# A nanobody against a DUF1905 domain, one side chain at a time

Our target was a DUF1905 domain-containing protein from Actinomycetota, possibly just one domain of it: MSAVYSFDSELWEWTSKTSWFFLDVPESDADDIEERFGRSAAGFGSVRVEVTIGSSTWQTSIFPSKEKETYVLPVKKAIRTAEQLVAGSVARVELTVIID

Our starting binder was this nanobody: QVQLVESGGGLVQAGGSLRLACIASGRIDESFIMAWFRQAPGKEREFVAAIIELLRLFYYGESVKGRFTISRDNAKNTVYLQMNRLKPEDTAVYFCAARTMYSDTGGYQGEFDFWGQGTQVTVSS

Predicted complex (target, then binder):
Amino acid sequence: MSAVYSFDSELWEWTSKTSWFFLDVPESDADDIEERFGRSAAGFGSVRVEVTIGSSTWQTSIFPSKEKETYVLPVKKAIRTAEQLVAGSVARVELTVIID
Amino acid sequence: QVQLVESGGGLVQAGGSLRLACIASGRIDESFIMAWFRQAPGKEREFVAAIIELLRLFYYGESVKGRFTISRDNAKNTVYLQMNRLKPEDTAVYFCAARTMYSDTGGYQGEFDFWGQGTQVTVSS
């Protein structure tokens, strides 16, 4: 059983020793995901997902963030390069929860 | 080159405490998922605890919740596992592991990419 979520989100950068880039899952979608899938036996509170942005589709995880009060989706450099995303870009995200 | 080196294992009486350390080198930093696993003789490897310091997230296996605490010292690039109220069933080889929240190395995204050699913990009754 899988669920599909579609939304726009603005890419933001977190800089520490290295730079990381994230998209926030809208609060309503995140609440639905947490209610339906948040008690997975996977162990981390993270949720495995398949993500499509533009022509790129890949598998990753979304992670709960107390500061953002939602899930955050890390976006690796290969995807950012392929889809020409920088901090401040708005991406159309299609996100499918993976149930094993 | 990335290395994870565990230390702090040993023999301890039931009810006692131990603190394991995992010193990371290379490009491993606070944005990595760092975890402890353990494997007892004749059993499958078991998840113990994980930390994502960048997001301040902490996870514990059911059998150790409330007794073990995972933490990270960013200055020393070291992850600790404080083990309290130890029981004979905690006897195992404890492994430190690391993965990124995503990987550019082509590794399996659902598994940990880097592993230490392990440190033995023995809890006598």

The site was a stretch of strands and loops rich in aromatic rings. The target's Trp14, Trp20, Phe22, Phe63 and Pro74 formed a hydrophobic patch that met the binder's three variable loops, CDR1 to CDR3. The target's Phe44, on a loop, lay against binder residues Ile33, Phe47, Ala50, Tyr59 and Phe112. I number each chain sequentially, without an antibody scheme.

Every structure and outcome here was computed, and none was measured in a lab. At each step a script mutated the working design, meaning the best binder so far, and the variant was compared with it.

## CDR2 and the aromatic patch

Step one combined Asp29Gly in CDR1 with Leu54Ile, Leu55Tyr and Leu57Phe in CDR2. As I read the prediction, this was a non-event for binding. The new Tyr55 and Phe57 rings reached into the target's aromatic patch, but Ile54 gave up the target's Trp14, and the binder's Met101 came off the target's Trp20. The gains and losses may have cancelled, and the starting sequence stayed.

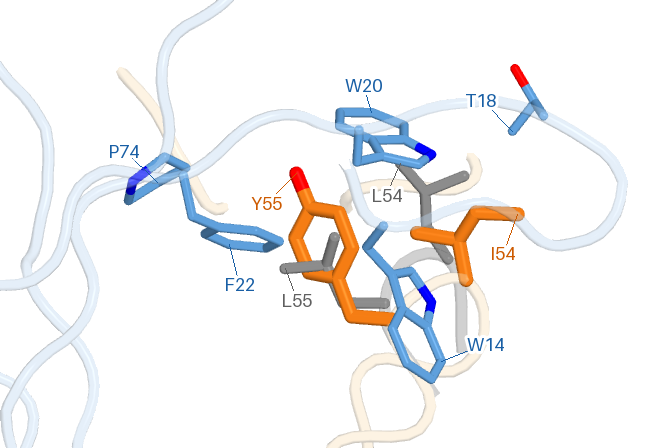
Leu54Ile and Leu55Tyr near the target's Trp14, Trp20 and Phe22, with the old binder overlaid on the new pose; old side chains are gray, new ones orange and target residues blue. In every panel, a dashed line is a polar contact in that particular model; a bond that most other predictions lack is treated as absent in the text.

## CDR3 along the target's strands

Step two was Thr100Leu, and the predicted affinity improved greatly. Yet the threonine had only grazed the target's Trp20, and the leucine made no lasting contact. The pose shifted instead: the binder's Glu30 now packed against and hydrogen-bonded to that tryptophan, and its Leu57 met the target's Ser65. I suspect an indirect effect, perhaps because losing a beta-branched residue let CDR3 settle differently. This became the working design.

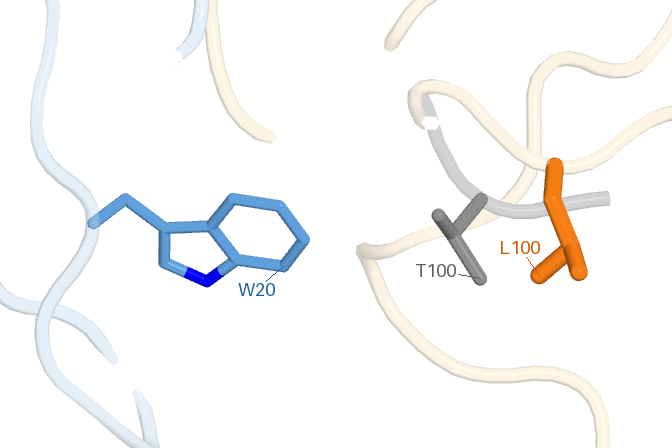
Thr100Leu beside the target's Trp20.

Step three brought Leu54Ala, Leu100Ser, Asp104Arg and Thr105Gly, and predicted binding was up against the working design. Asp104 had touched the target's Gln59 and made a backbone hydrogen bond to its Arg48. Arg104 reached further, forming a salt bridge with the target's Asp100 and hydrogen bonds to its Gln59 and Ser61, despite the like charge of Arg48 nearby. Ala54 still touched the target's Trp20, Gly105 gave up a backbone bond to Arg48, and Ser100 made no steady contact. The arginine is a tempting explanation, but it was never tested alone. All four mutations were kept.

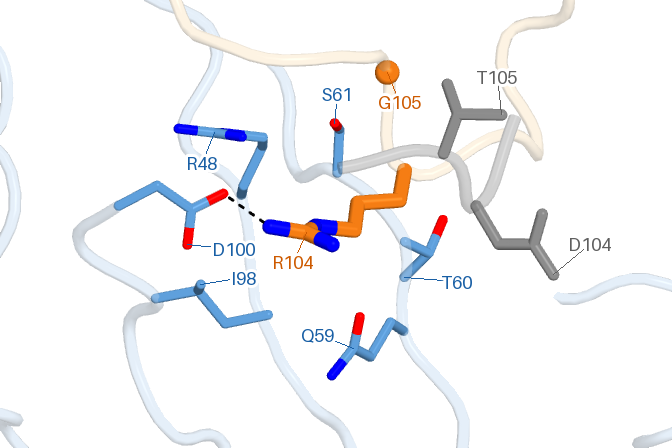
Asp104Arg and Thr105Gly among the target's Arg48, Gln59, Ser61 and Asp100.

With Ser103Ala, step four, modelled engagement with the target likely remained steady. The serine had only brushed the target's Thr60 and Ser61. Ala103 made a backbone hydrogen bond to Ser61, while the binder's Arg104 lost its own. The hydroxyl therefore seemed dispensable, but the working design kept its serine.

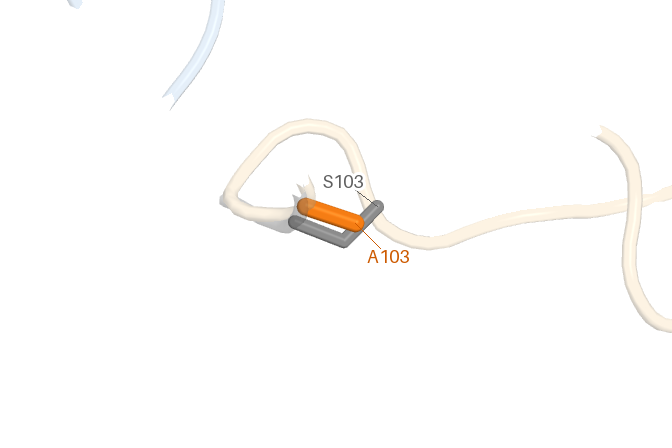
Ser103Ala, with no target residue close enough to be drawn.

Step five paired Ser103Asn with Phe112Val, which I read as a large predicted loss for binding. The variant could not be placed reliably on the target, so I have no new contacts to describe. Valine removed a ring that had rested on the target's Phe44, and asparagine added bulk beside the target's strand. Either could have mattered, and neither was kept.

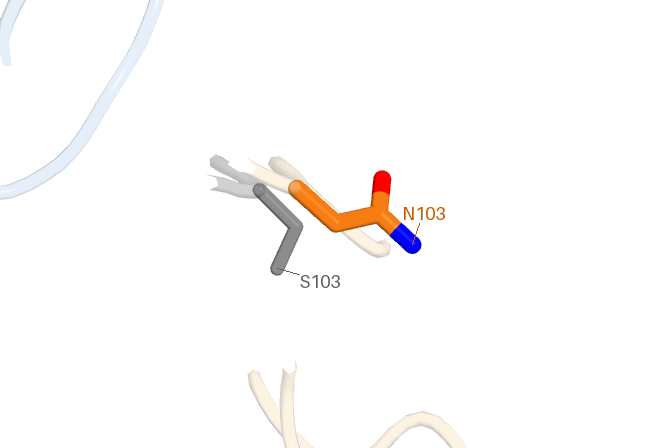
Ser103Asn, shown without target residues because none lies near enough.

For step six, Tyr102Asp, the computed affinity declined sharply. The tyrosine had packed against the target's Trp20, Pro74 and Lys76, with its backbone bonded to Thr60. Aspartate merely skimmed Thr60, and the binder's Glu30 also let go of Trp20. A short, charged side chain presumably could not cover that largely nonpolar surface. The tyrosine stayed.

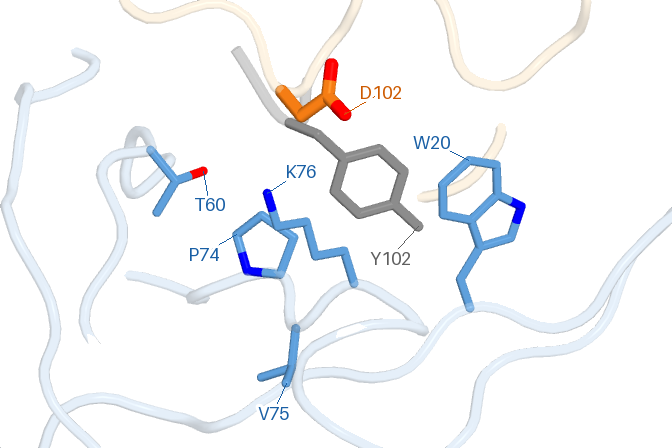
Tyr102Asp against the target's Trp20, Thr60, Pro74 and Lys76.

Step seven made Ala54Gly, Met101Tyr, Ser103Glu and Gly105Leu, and predicted binding was far down. No dependable pose emerged. The flexible Met101 had nestled among the target's Trp20, Phe22, Phe63 and Pro74, where a rigid ring might not fit, but positions 103 and 105 had grown as well. The cause stayed unresolved, and the set was dropped.

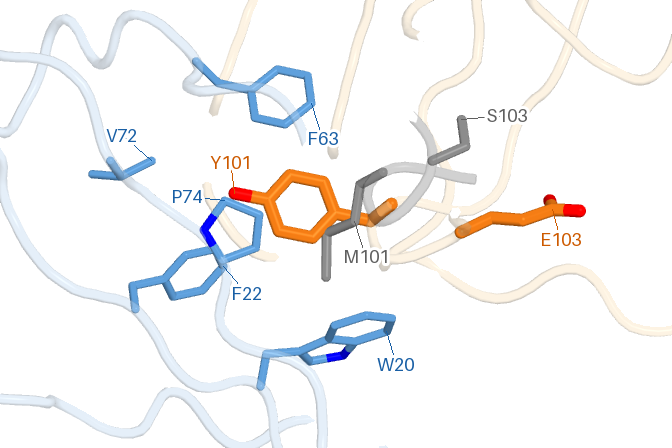
Met101Tyr and Ser103Glu, with the target's Trp20, Phe22, Phe63 and Pro74.

In step eight, Gly106Ser, computed engagement likely stayed level. The glycine had hardly touched the target's Arg48, whereas the serine's backbone bonded to the target's Ser46. Other backbone bonds formed nearby, but the binder's Arg99 lost the target's Ser61, and its Met101 and Tyr102 each shed some aromatic packing. It looked like an even trade, and Gly106 remained.

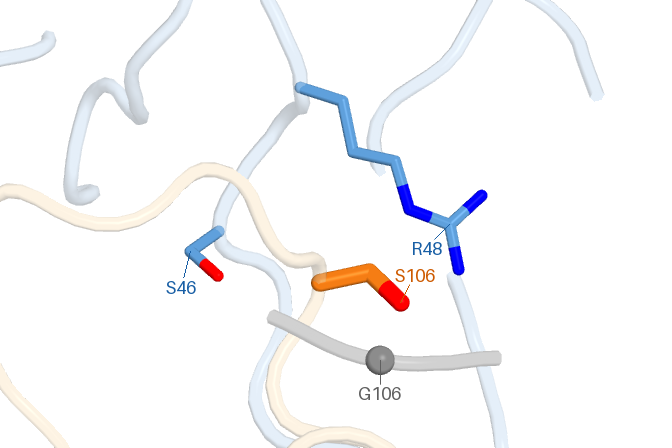
Gly106Ser near the target's Ser46 and Arg48, with the old binder overlaid on the new pose.

Step nine combined Ala50Ser, Leu55Ile, Tyr102Asn and Ser103Val, and to my eye the prediction was a heavy loss for binding. The complex had no trustworthy arrangement. Ala50 had touched the target's Phe44, and Leu55 its Phe22, Phe63 and Val72. Losing the ring at binder position 102 echoed step six and may have been enough, though the other mutations could have contributed. None went forward.

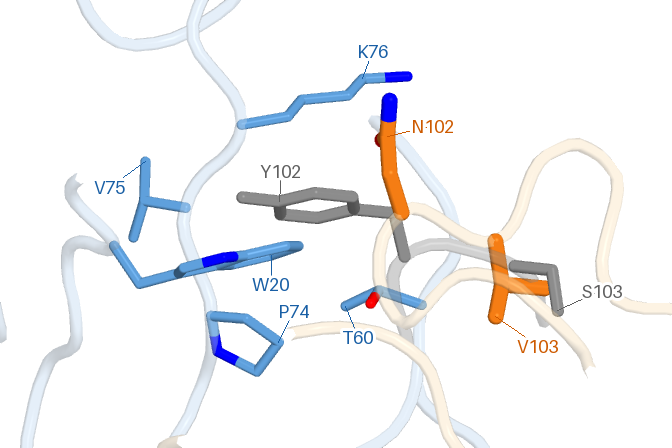
Tyr102Asn and Ser103Val, with the target's Trp20, Thr60, Pro74 and Lys76.

## The flanks of the site

For Glu111Leu, step ten, the predicted affinity declined. This CDR3 glutamate had hydrogen-bonded to the target's Ser46. Leucine has no polar group to offer a partner, and it found no stable contact of its own. That lost bond probably explained the drop, and the glutamate stayed.

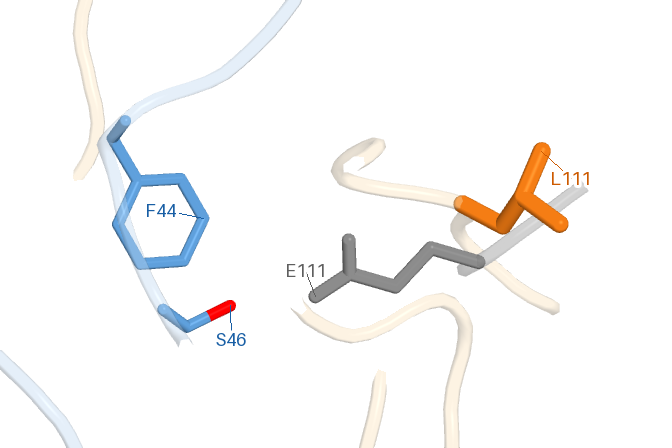
Glu111Leu near the target's Phe44 and Ser46.

Step eleven put Glu30Thr into CDR1, and modelled binding was down against the working design. Glutamate had hydrogen-bonded to the target's Ser16 and Trp20 while lying against the tryptophan's ring. Threonine barely reached Trp20. It is polar too, so I infer that length mattered here. Glu30 was retained.

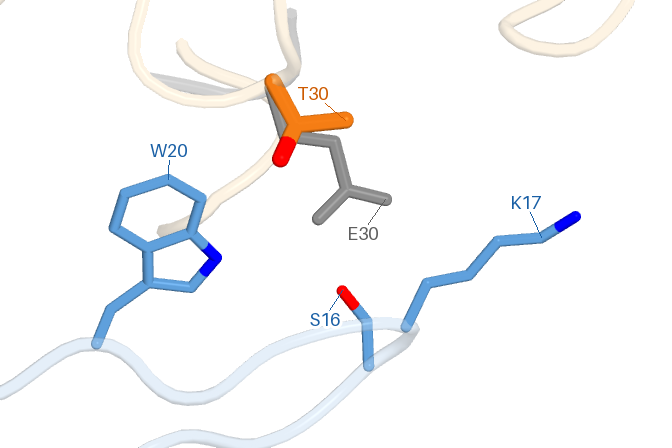
Glu30Thr beside the target's Ser16, Lys17 and Trp20.

With Phe112Asp, step twelve, predicted engagement likely faded a great deal. No credible pose was found. The phenylalanine had belonged to the hydrophobic cradle around the target's Phe44, where a carboxylate would presumably be costly to bury. This single mutation also made Phe112Val a plausible cause of the result in step five. The ring stayed.

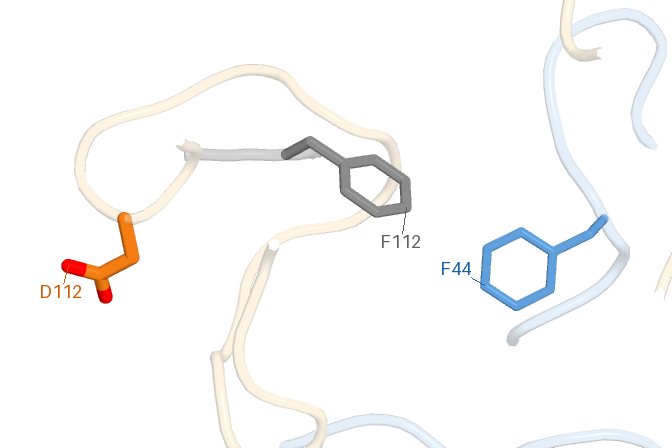
Phe112Asp and the target's Phe44, with the variant overlaid on the earlier design's pose.

Step thirteen joined Glu53Gln in CDR2 to Tyr108Gly in CDR3, and the way I see it, this was a predicted gain for binding. Gln53 just brushed the target's Trp14, where the glutamate had made no steady contact. Gly108 grazed the target's Ala42 and Gly43, much as the tyrosine had grazed Ala41. Elsewhere, the backbones of binder residues Ser103 and Gly105 bonded to the target's Ser61 and Ser46. Removing a bulky ring may have helped the loop settle, but similar bonds had appeared in steps four and eight without benefit, so the contacts did not fully explain the gain. Both mutations entered the working design.

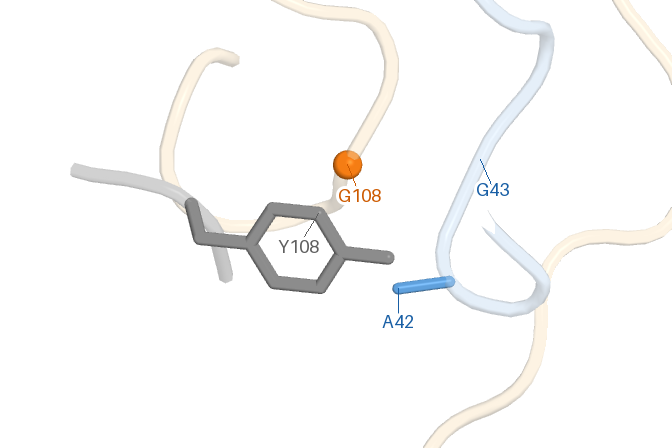
Tyr108Gly near the target's Ala42 and Gly43, with the old binder overlaid on the new pose.

## The CDR3 backbone and its neighbours

For step fourteen, Arg99Val, the modelled affinity fell steeply. Arginine had hydrogen-bonded to the target's Ser61, and valine made no lasting contact. The binder's Tyr102 also lost its backbone bond to the target's Thr60. Since the Ser61 bond had vanished in step eight with no net cost, I suspect the arginine also supported the loop's shape. It was kept.

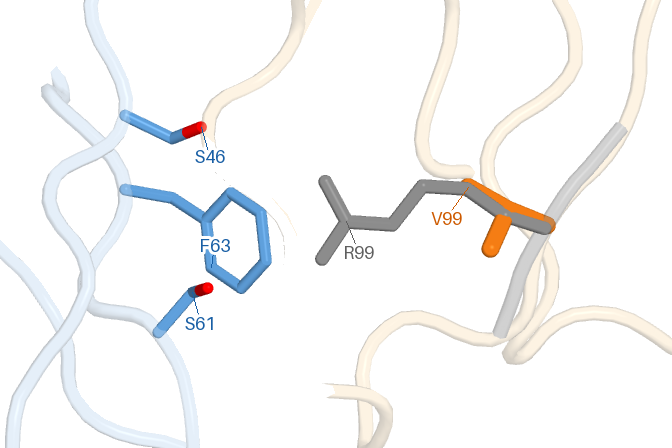
Arg99Val with the target's Ser46, Ser61 and Phe63.

Step fifteen made Ala54Met, Tyr59Ala, Tyr102Trp and Gly107Phe, and computed binding was far below the working design's. Met54, Trp102 and Phe107 all found more hydrophobic contact, yet each position lost a backbone hydrogen bond, to the target's Trp14, Thr60 and Ser46 respectively. Ala59 gave up the tyrosine's packing and hydrogen bond at the target's Pro64. The extra packing apparently could not make up for those losses, and the set was discarded.

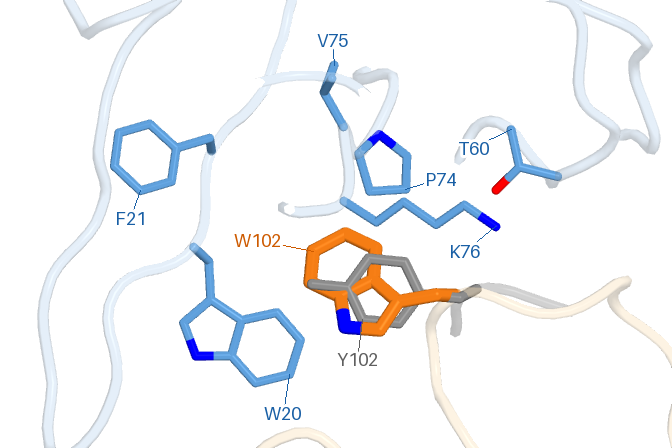
Tyr102Trp among the target's Trp20, Thr60, Pro74 and Lys76.

With Gly105Val, step sixteen, the expected engagement likely faded badly. The glycine's backbone had bonded to the target's Ser46 and Ser61, whereas valine only skimmed its Arg48. The binder's Tyr102 and Gly106 lost backbone bonds too. Threonine had occupied this position earlier, but with different contacts, so I infer that the loop as it now lay had little room for a side chain. Gly105 stayed.

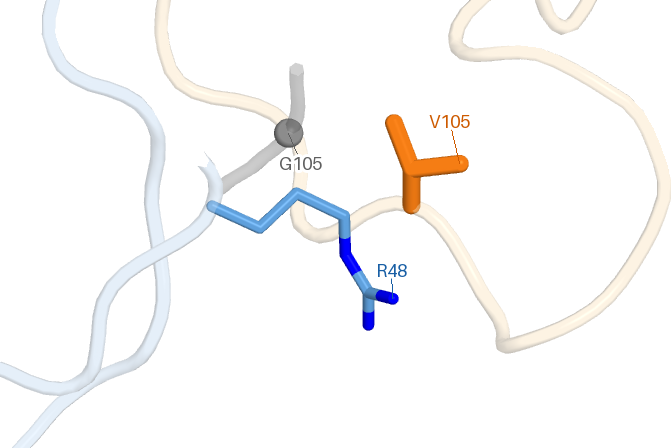
Gly105Val beside the target's Arg48.

Step seventeen combined Glu30Gln, Tyr102Trp, Gly105His and Glu111Arg, and I read the prediction as a large loss for binding. Gln30 preserved the glutamate's contacts, consistent with length mattering more than charge there. Trp102 again traded the bond to the target's Thr60 for wider packing, and His105 lost the glycine's backbone bonds. Glu111 had by now formed a salt bridge with the target's Arg48, which another arginine could not replace. With several plausible causes in play, none of these mutations was kept.

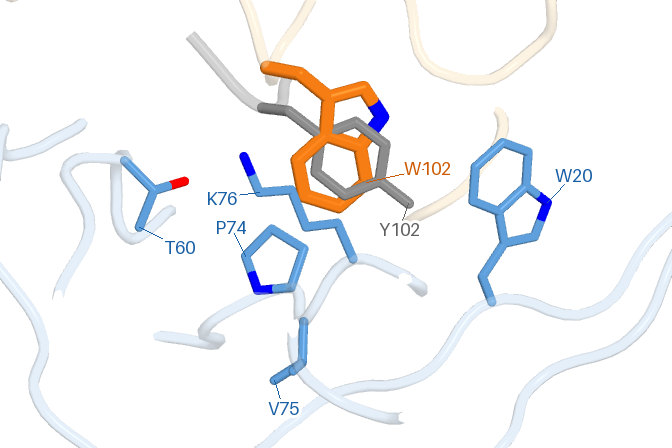
Tyr102Trp with the target's Trp20, Pro74, Val75 and Lys76.

For step eighteen, Ile33Val, Tyr59Leu, Tyr102Trp and Ser103Tyr, the predicted affinity declined severely. No pose could be trusted. Ile33 had touched the target's Phe44 and Phe63, and Tyr59 its Phe44 and Pro64. Both shrank, while positions 102 and 103 grew where their backbones had bonded to the target's strand. I could not separate these effects, and the working design stood.

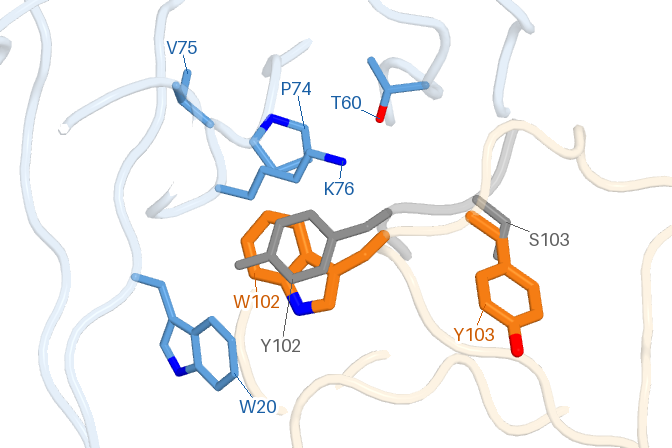
Tyr102Trp and Ser103Tyr, with the target's Trp20, Thr60, Pro74 and Lys76.

## The whole interface

The best design overall came from step thirteen. It carried Glu53Gln, Leu54Ala, Thr100Ser, Asp104Arg, Thr105Gly and Tyr108Gly, had a confidently modelled interface, and was predicted to bind far better than the start.

Here is its sequence: QVQLVESGGGLVQAGGSLRLACIASGRIDESFIMAWFRQAPGKEREFVAAIIQALRLFYYGESVKGRFTISRDNAKNTVYLQMNRLKPEDTAVYFCAARSMYSRGGGGQGEFDFWGQGTQVTVSS

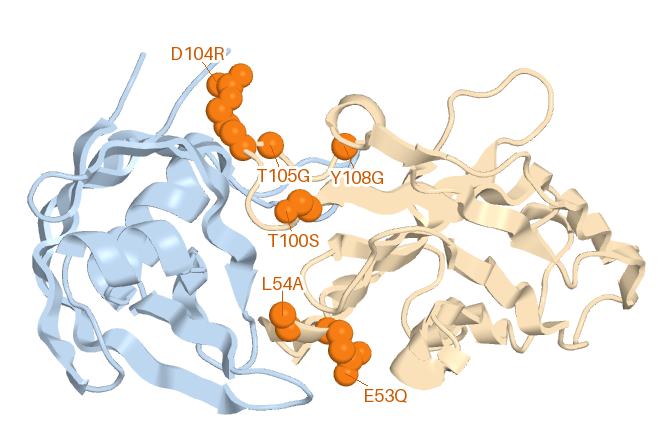
The final complex, with the target pale blue, the binder pale orange and side chains that differ from the start as orange spheres.

So what did this target want? The predictions favored hydrophobic cover for its aromatic rings. Binder residues Leu55, Met101 and Tyr102 covered the patch around the target's Phe63 and Pro74, while Ile33, Phe47, Ala50, Tyr59 and Phe112 enclosed its Phe44. Single mutations supported the rings at 102 and 112 most directly.

They also favored a CDR3 whose backbone could bond to the target's Ser46, Thr60 and Ser61, with glycine at binder position 105 and serine or alanine at 103. The largest gain came from replacing the binder's Thr100, which hardly touched the target, so loop shape probably mattered too. Long polar side chains completed the interface: the binder's Glu30 reached the target's Ser16 and Trp20, Arg99 its Ser61, Arg104 its Asp100, and Glu111 its Arg48.

The predictions argued against aspartate in place of either ring, shortening binder residue 30, putting nonpolar residues at 99 or 111, and adding bulk at 105. Larger residues at 103 and tryptophan at 102 also fared poorly, though only ever alongside other mutations. On this surface, the predictions favored packing that left the backbone hydrogen bonds intact.